Our target today is a PD-(D/E)XK nuclease family transposase from the Bacillus cereus group, or possibly one domain of it. The family takes its name from a catalytic motif shared by many nucleases. This is the chain we worked against:

Target: KLLSDDIEVHIVEIPKLLQQWREEKVNPWEDPFVRWLLLLPANEDEHLTQTLEDIAMNQDPILQKAMNNWERMSQD

The site is built mostly from helices. One contributes I7, H10, I11 and I14, a second F33, W36, L37 and L40, and a third I62, K65, A66, N69, W70 and M73. It is a greasy surface with polar and charged groups around it, among them D6, E13, D60 and D76. The binder is a 78-residue helical minibinder:

Starting design: SERELFRENPQQLLLFFVEQVARLHRRGERAGAREMKHVIVAFLIGDYRSARRILERIARRHPELVGPEFEATLEVLA

In silico complex, binder last:
Amino acid sequence: KLLSDDIEVHIVEIPKLLQQWREEKVNPWEDPFVRWLLLLPANEDEHLTQTLEDIAMNQDPILQKAMNNWERMSQD
Amino acid sequence: SERELFRENPQQLLLFFVEQVARLHRRGERAGAREMKHVIVAFLIGDYRSARRILERIARRHPELVGPEFEATLEVLA
């Protein structure tokens, strides 16, 4: 596949994903790929952070460990 | 082996990358933490060549991160 685009191009696409989540066009409960991508901007949106925490607590223990590391960074 | 763990469990590999973001951030290495986030994005979109290249640069700039788990990630992305 032609997914070898510049990493900077992919980072610009993160705001589009965030907008799609806000519009309920993607569902991180059903798609692990979506939830890992959304983790990256999560510190900018408390509703997103809460959603990912709910998913982590209910069905994704690996995400829970990742979020614990992410939260410690924001507290300092 | 750690290589086989990461090949069979991509979420464990992603968790390892997140742990390195946190380590770099706690040490005040904001540029390194940002680069490690780029490794995560590259991996998630399947751009393994870019992920590996960035990871090798991180290893050169932050040799204290290089250990058996780190080396295993480079092998998985080869």

Its helix 2 ran along the target's third helix, with L15 on I62, K65 and A66, and V21 on W70 and M73. Its helix 3 placed L44 against F33, W36 and L37. Every structure and every binding effect I describe was computed by a structure prediction model; nothing was measured.

We began with Q11T/R34E. In the starting design, the binder's Q11 lay on W36 and I62 of the target and hydrogen-bonded to D60, while R34 had no lasting contact. The variant was a poorer predicted binder, so the template was unchanged. The model gave no dependable placement for either new side chain. Threonine is shorter than glutamine, which may have cost reach toward D60, but the pair doesn't separate the two effects.

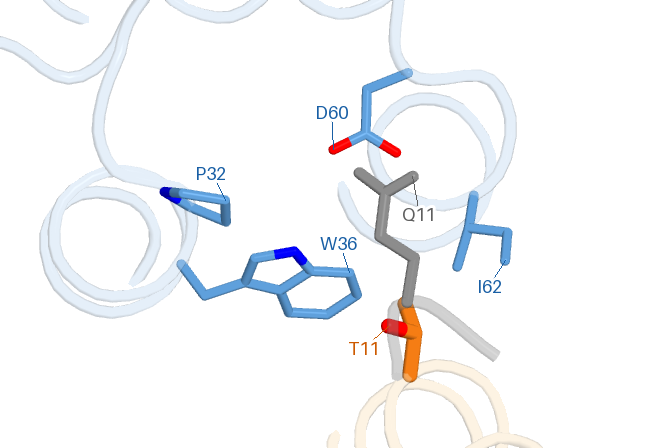
Close-up of Q11T with target residues P32, W36, D60 and I62; the old side chain is gray, the new one orange and the target's residues blue. Here and below, any dashes link polar atoms that lie close in one sampled model; a bond that most other predictions lack is treated as absent in the text.

Next came L15Q/D47L. The binder's L15 sat in helix 2 against the target's I62, K65 and A66; D47, in a loop, touched nothing steadily. Together these substitutions were computed to be unfavorable, and the template stayed. No trustworthy pose came back. Swapping a leucine for a polar amide against I62 and A66 is a plausible cause, though D47L can't be cleared.

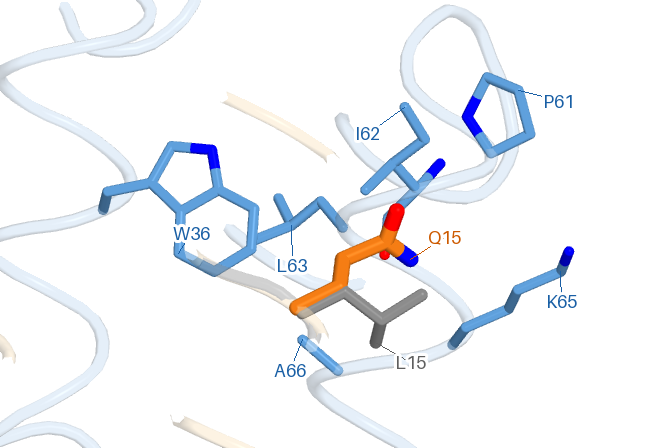
Close-up of L15Q, laid onto the earlier design's pose, with target residues W36, P61, I62, L63, K65 and A66.

The third variant was R34E/I45H/R53K. Binder residues R34 and R53 had no steady partners, and I45, in helix 3, only grazed the target's H10 and F33. This variant was a better predicted binder and became the template. H45 now lay against H10 and L37, while E34 and K53 still touched nothing steadily. The firmer contact at 45 is the likeliest reason, though not an isolated one. Notice too that R34E had appeared before in a losing pair, so it was evidently tolerable in this company.

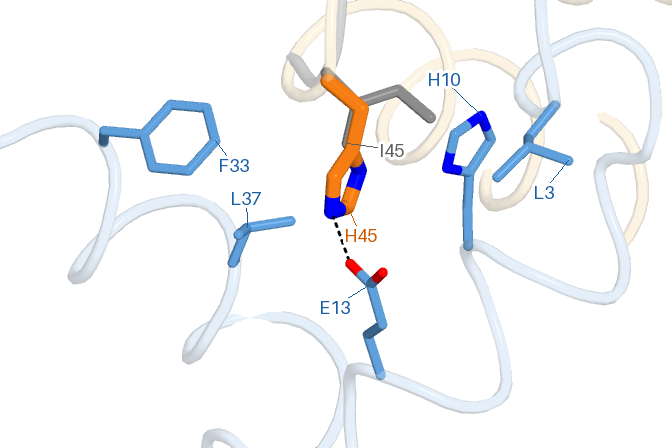
Close-up of I45H with target residues L3, H10, E13, F33 and L37.

On that template we tried A31R/H38A. The binder's A31, at the start of helix 3, had no steady contact; H38 rested on the target's I11. The variant was a far better predicted binder, and it was carried forward. R31 reached L2, and the small A38 now met I7, H10 and I11. Around them, E34 touched L3, E35 touched I7 and V41 touched L37, although Q11 lost its hydrogen bond to D60. Perhaps removing the bulky histidine let the helices come closer, but R31 arrived at the same time and shares the credit.

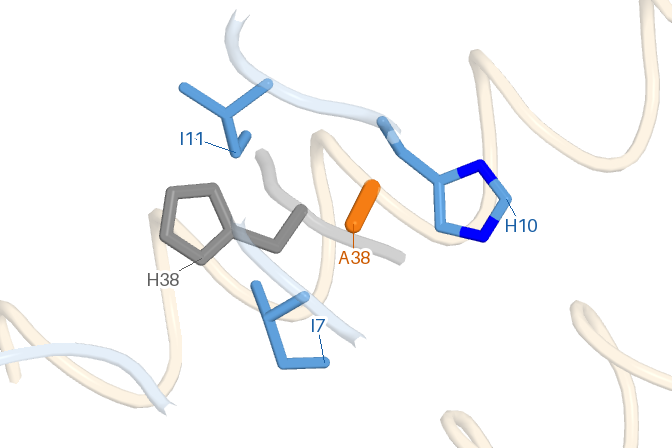
Close-up of H38A with target residues I7, H10 and I11.

Then Q11R/V41T/R57L. In the new template, the binder's Q11 covered I62, V41 nestled among H10, I14 and L37, and R57, in helix 4, made a hydrogen bond to S4 and a salt bridge with D6. The result was a much poorer predicted binder, and the template held. None of the three new side chains was placed with confidence. Leucine can't replace arginine's charge opposite D6, which probably hurt, whatever the other two contributed.

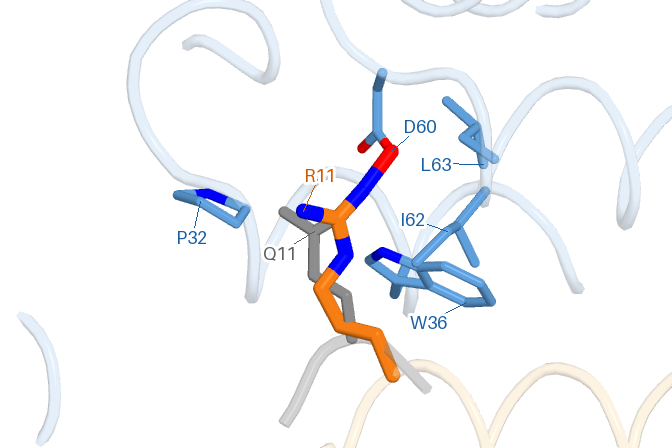
Close-up of Q11R with target residues P32, W36, D60, I62 and L63.

The following variant, Q11L/V41A/I54V, returned to two of those positions and added I54, a helix 4 residue that touched the target's I7. It was computed to be strongly unfavorable, so we kept the template. Again there was no reliable pose to read. Alanine and valine are smaller than the valine and isoleucine they replaced, so less greasy surface may have been covered at 41 and 54.

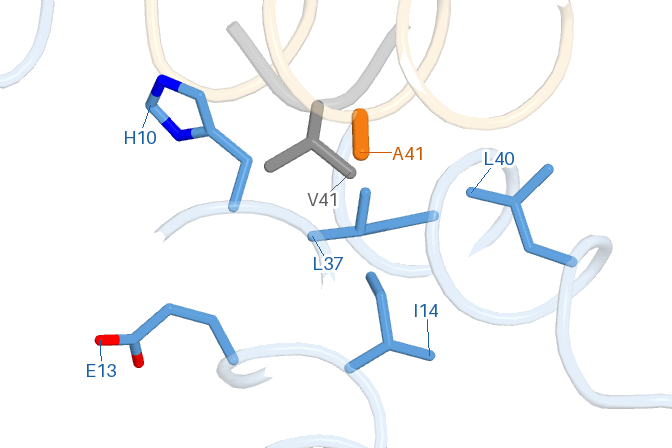
Close-up of V41A with target residues H10, E13, I14, L37 and L40.

With H25Y/R31A/A38H, two substitutions restored the starting residues at 31 and 38, and the third altered H25, which lay on the target's M73 near the end of helix 2. As a predicted binder this was far poorer than the template, which remained in place. Y25 kept M73, but A31 lost L2, and H38 touched only I11. The contacts of E34 with L3, E35 with I7 and V41 with L37 disappeared as well. That fits the idea that a larger residue at 38 holds the helices apart, with R31A also in play.

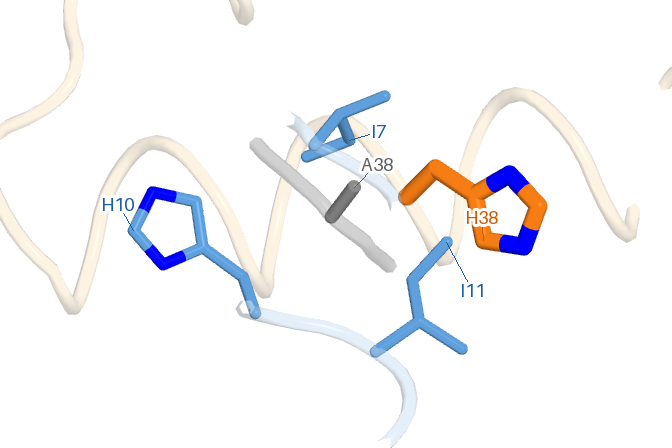
Close-up of A38H with target residues I7, H10 and I11.

E19A/K37V/I40V came next. On the binder, E19 just brushed the target's N69, K37 lay along W70 and I40 met L40. The variant proved a much poorer predicted binder and was set aside. Its side chains had no dependable positions. Valine lacks lysine's length and charge, and is smaller than isoleucine, so thinner cover over W70 and L40 is a fair guess.

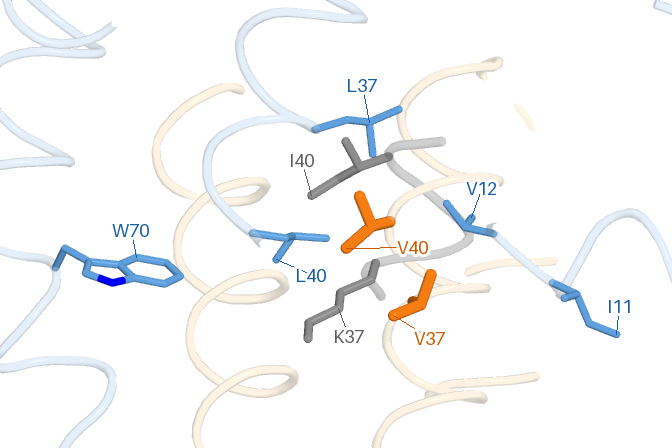
Close-up of K37V and I40V with target residues I11, V12, L37, L40 and W70.

L14P/E64Q put a proline into helix 2, where the binder's L14 had been resting on W36 of the target. E64, in a loop, had no steady contact. The pair was computed to be unfavorable, and the template was retained. P14 still touched W36, and V41 even picked up E13, so the contacts don't account for the loss. Proline does fit poorly inside a helix, which is the natural suspicion.

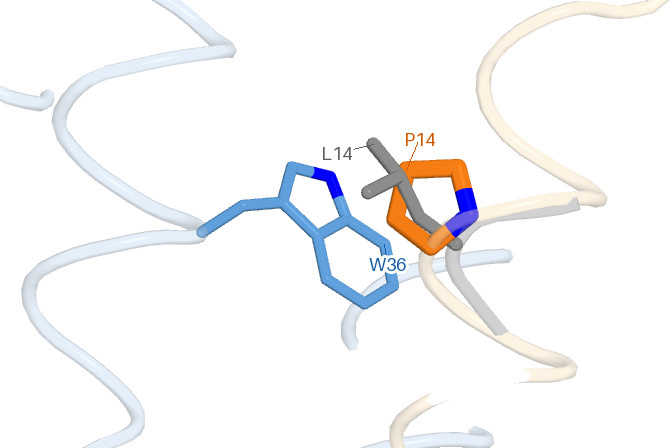
Close-up of L14P with target residue W36.

A22S/K37R looked gentler. The binder's A22 lightly touched N69 and M73, and K37 lay on W70; one substitution added a small hydroxyl, the other preserved the positive charge. Even so, the variant was a far poorer predicted binder, and the template stood. Neither side chain was placed confidently, and nothing in the contacts tells us why so mild a pair should cost so much.

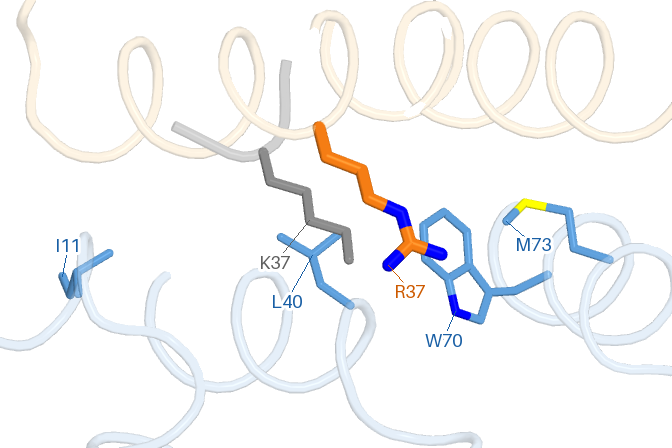
Close-up of K37R with target residues I11, L40, W70 and M73.

K37R returned in Q11T/R30D/K37R. Here the binder's Q11 covered I62, R30 touched L2 and K37 lay on W70. The combination was computed to be highly unfavorable, leaving the template as it was. There was no reliable pose. The shorter T11 would cover less of I62, and D30 reversed a charge, but the trial can't say which substitution mattered most.

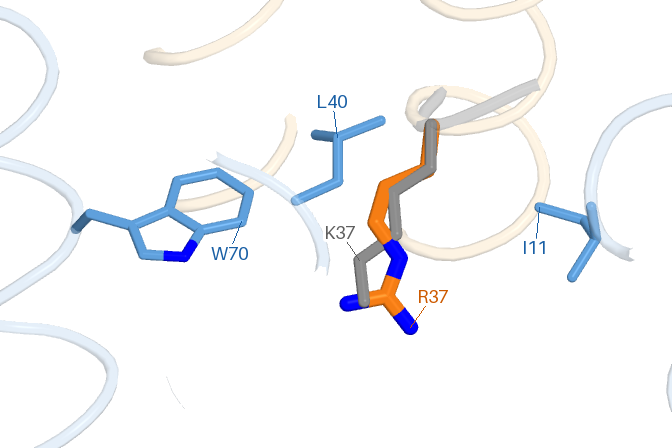
Close-up of K37R, laid onto the earlier design's pose, with target residues I11, L40 and W70.

L14I/E19D kept the character of both side chains: a greasy one on the target's W36 and an acidic one near N69. It came out a poorer predicted binder, and we went back to the template. Yet I14 still met W36, D19 formed a hydrogen bond to N69, and V41 gained E13. On contacts alone this should have looked healthy, so the reason remains open. It's a useful reminder that an added hydrogen bond doesn't guarantee a better prediction.

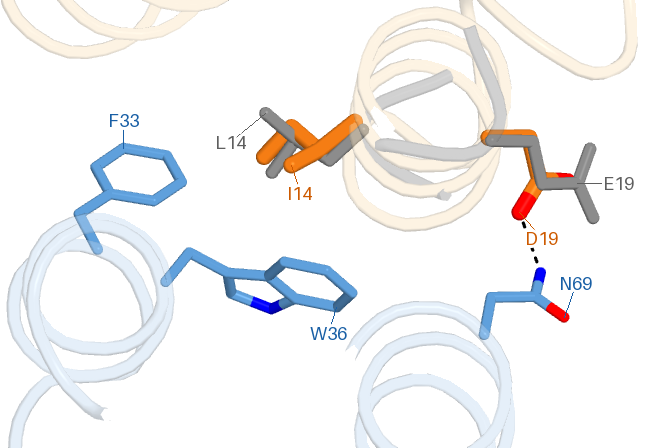
Close-up of L14I and E19D with target residues F33, W36 and N69.

Then L14T/H25F/I54V, at binder positions that had touched W36, M73 and I7 of the target respectively. This was a much poorer predicted binder, so the template was kept. T14 and V54 held their neighbors, but F25 lost M73. H45 gained H10 and a hydrogen bond to E13, and A42 gained I7, while V18 lost W36, E34 lost L3 and E35 lost I7. The lost contacts probably outweighed the gains, and polar threonine is a weaker match for W36 than leucine.

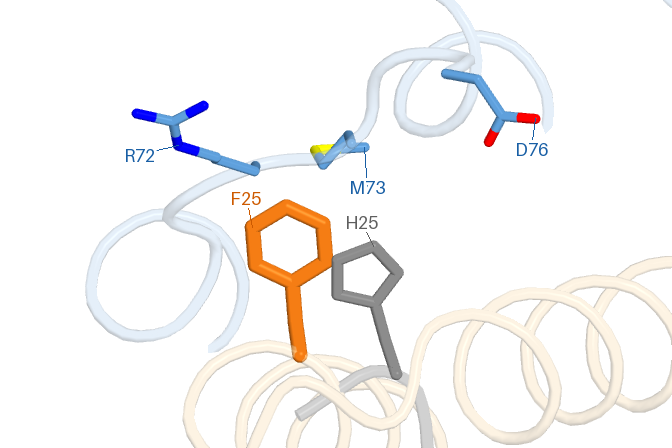
Close-up of H25F with target residues R72, M73 and D76.

A38F/I40M/D47I enlarged the greasy side chains on helix 3 and put another in the loop. The binder's A38 had sat on I7, H10 and I11, I40 on L40, and D47 had scarcely met H10. The variant was computed to be very unfavorable and was not carried forward. The binder shifted on the target. F38 ended with no steady contact, although M40 reached W36 and L40, I47 reached I11, and H45 hydrogen-bonded to the backbone of H10 and V12. Phenylalanine was probably too big for the space A38 had occupied.

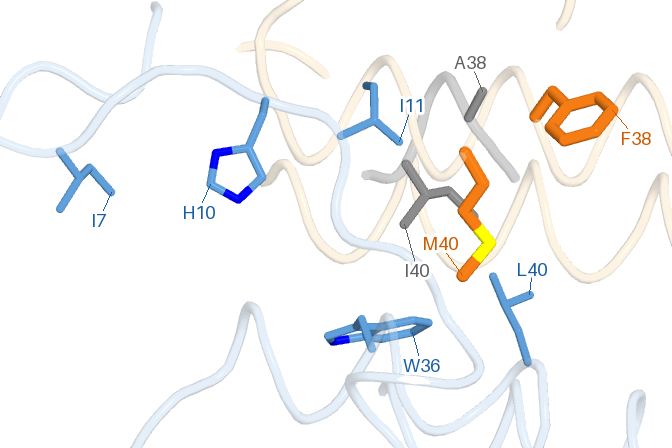
Close-up of A38F and I40M with target residues I7, H10, I11, W36 and L40.

In H25Y/A42T, the binder's H25 had been on M73, and A42, in helix 3, against H10. The outcome was a far poorer predicted binder, with no change of template. Y25 again kept M73, but T42 lost H10, and E34, A38 and H45 lost L3, H10 and E13. Threonine is bulkier than alanine and may have crowded that close approach; H25Y could have contributed too.

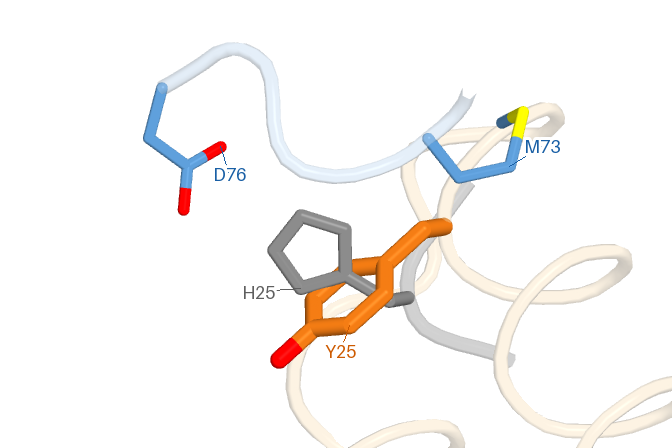
Close-up of H25Y with target residues M73 and D76.

R31K/E34R/A38K changed three binder residues on one stretch of helix 3, where R31 had touched L2, E34 had touched L3, and A38 had met I7, H10 and I11. It was a much poorer predicted binder, and the template survived. The pose moved, all three new side chains lacked steady contacts, and E35, V41 and I54 lost partners too. A long, charged lysine is a poor match for I7 and I11, which likely explains part of it.

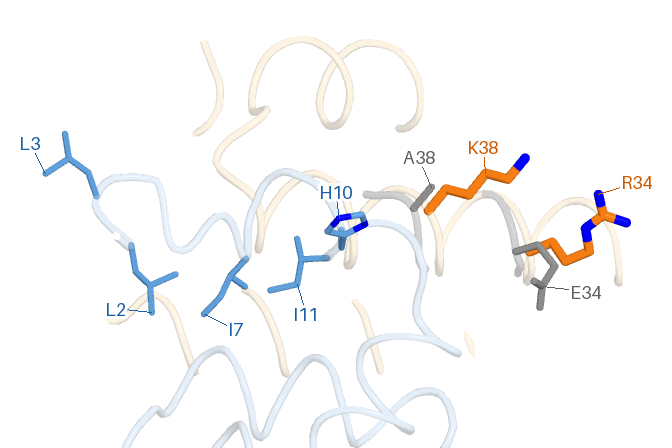
Close-up of A38K and E34R with target residues L2, L3, I7, H10 and I11.

Q12E/K37L/I40L involved the binder's Q12 on I62, K37 on W70 and I40 on L40. It too was computed to be strongly unfavorable, and the template stayed put. The model offered no confident placement. E12 would bring negative charge to greasy I62, with acidic D60 close by in sequence, a likely though unisolated problem.

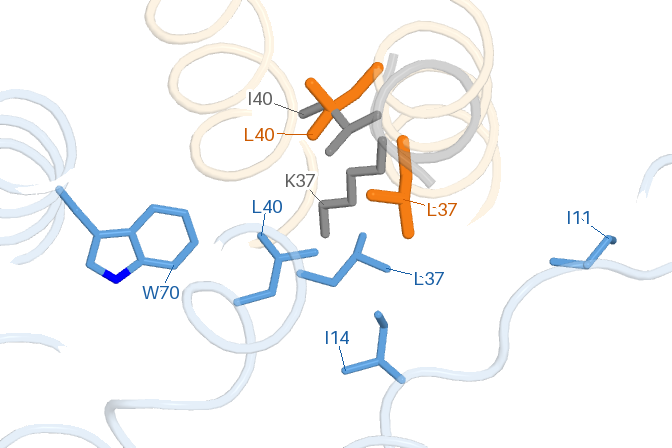
Close-up of K37L and I40L with target residues I11, I14, L37, L40 and W70.

A22T/A33K/E64Q revisited A22, which had only skimmed N69 and M73 of the target; the binder's A33 and E64 had no steady contacts. This variant was a better predicted binder and replaced the template. T22 hydrogen-bonded to N69 and lay on both N69 and M73, and Q11 regained its hydrogen bond to D60. K33 and Q64 still touched nothing steadily, so T22 is the likeliest source of the gain, without proof that it acted alone.

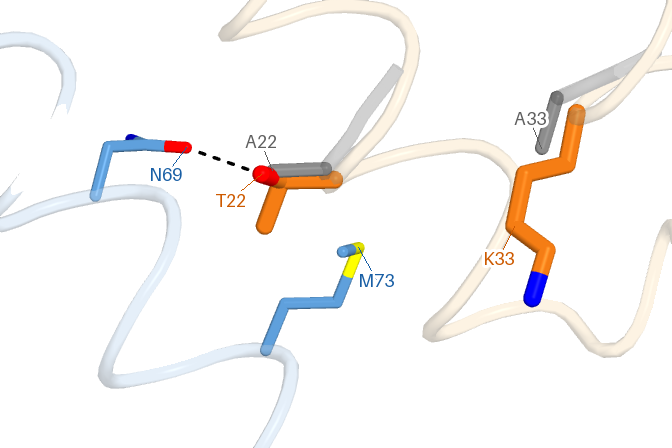
Close-up of A22T and A33K with target residues N69 and M73.

That was the last trial, and its variant was the overall best, a far better predicted binder than the starting design.

Final design: SERELFRENPQQLLLFFVEQVTRLHRRGERRGKEEMKAVIVAFLHGDYRSARKILERIARRHPQLVGPEFEATLEVLA

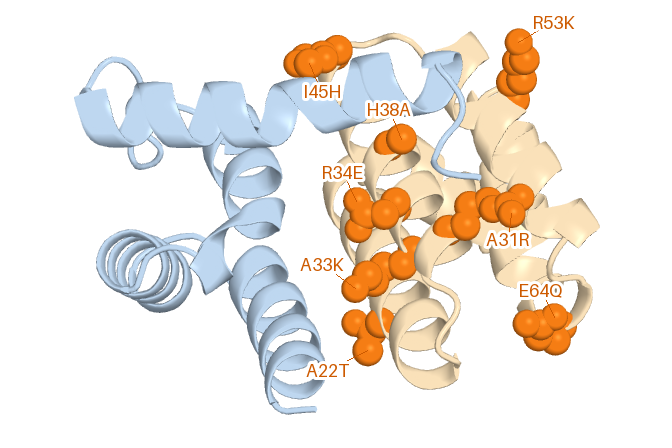
The whole final complex, with the target pale blue, the binder pale orange and the side chains that differ from the start shown as orange spheres.

So what does this target seem to want from a binder? Along helix 2, the predictions favor greasy side chains facing the third target helix: L15 on I62 and A66, V18 and V21 around W70, and L14 on W36. Proline, isoleucine and threonine at 14 all came with poorer predictions, even though each still touched W36. Polar groups suit the edges: Q11 by D60, T22 by N69, and H25, which in the final model hydrogen-bonds to D76 and to the backbone of M73. No replacement tried at 11 or 25 helped, though each was tested in company.

On helix 3, the predictions favor a small residue at 38, where alanine fits against I7, H10 and I11; histidine, phenylalanine and lysine there all accompanied large losses. A42 also seems best kept small. I40, V41 and L44 supply the greasy contact with the middle of the site, and H45 sits near E13. K37 is worth keeping, since valine, leucine and arginine all appeared in losing variants, although arginine's failure is unexplained. On helix 4, I54 covers I7, and R57 offers positive charge to D6.

What to avoid, then, is bulk or charge at 38, polar replacements for the buried greasy residues, and loss of the charge at 57. Most of these substitutions were tested in groups, so treat them as well-supported suspicions, and test them singly where you can.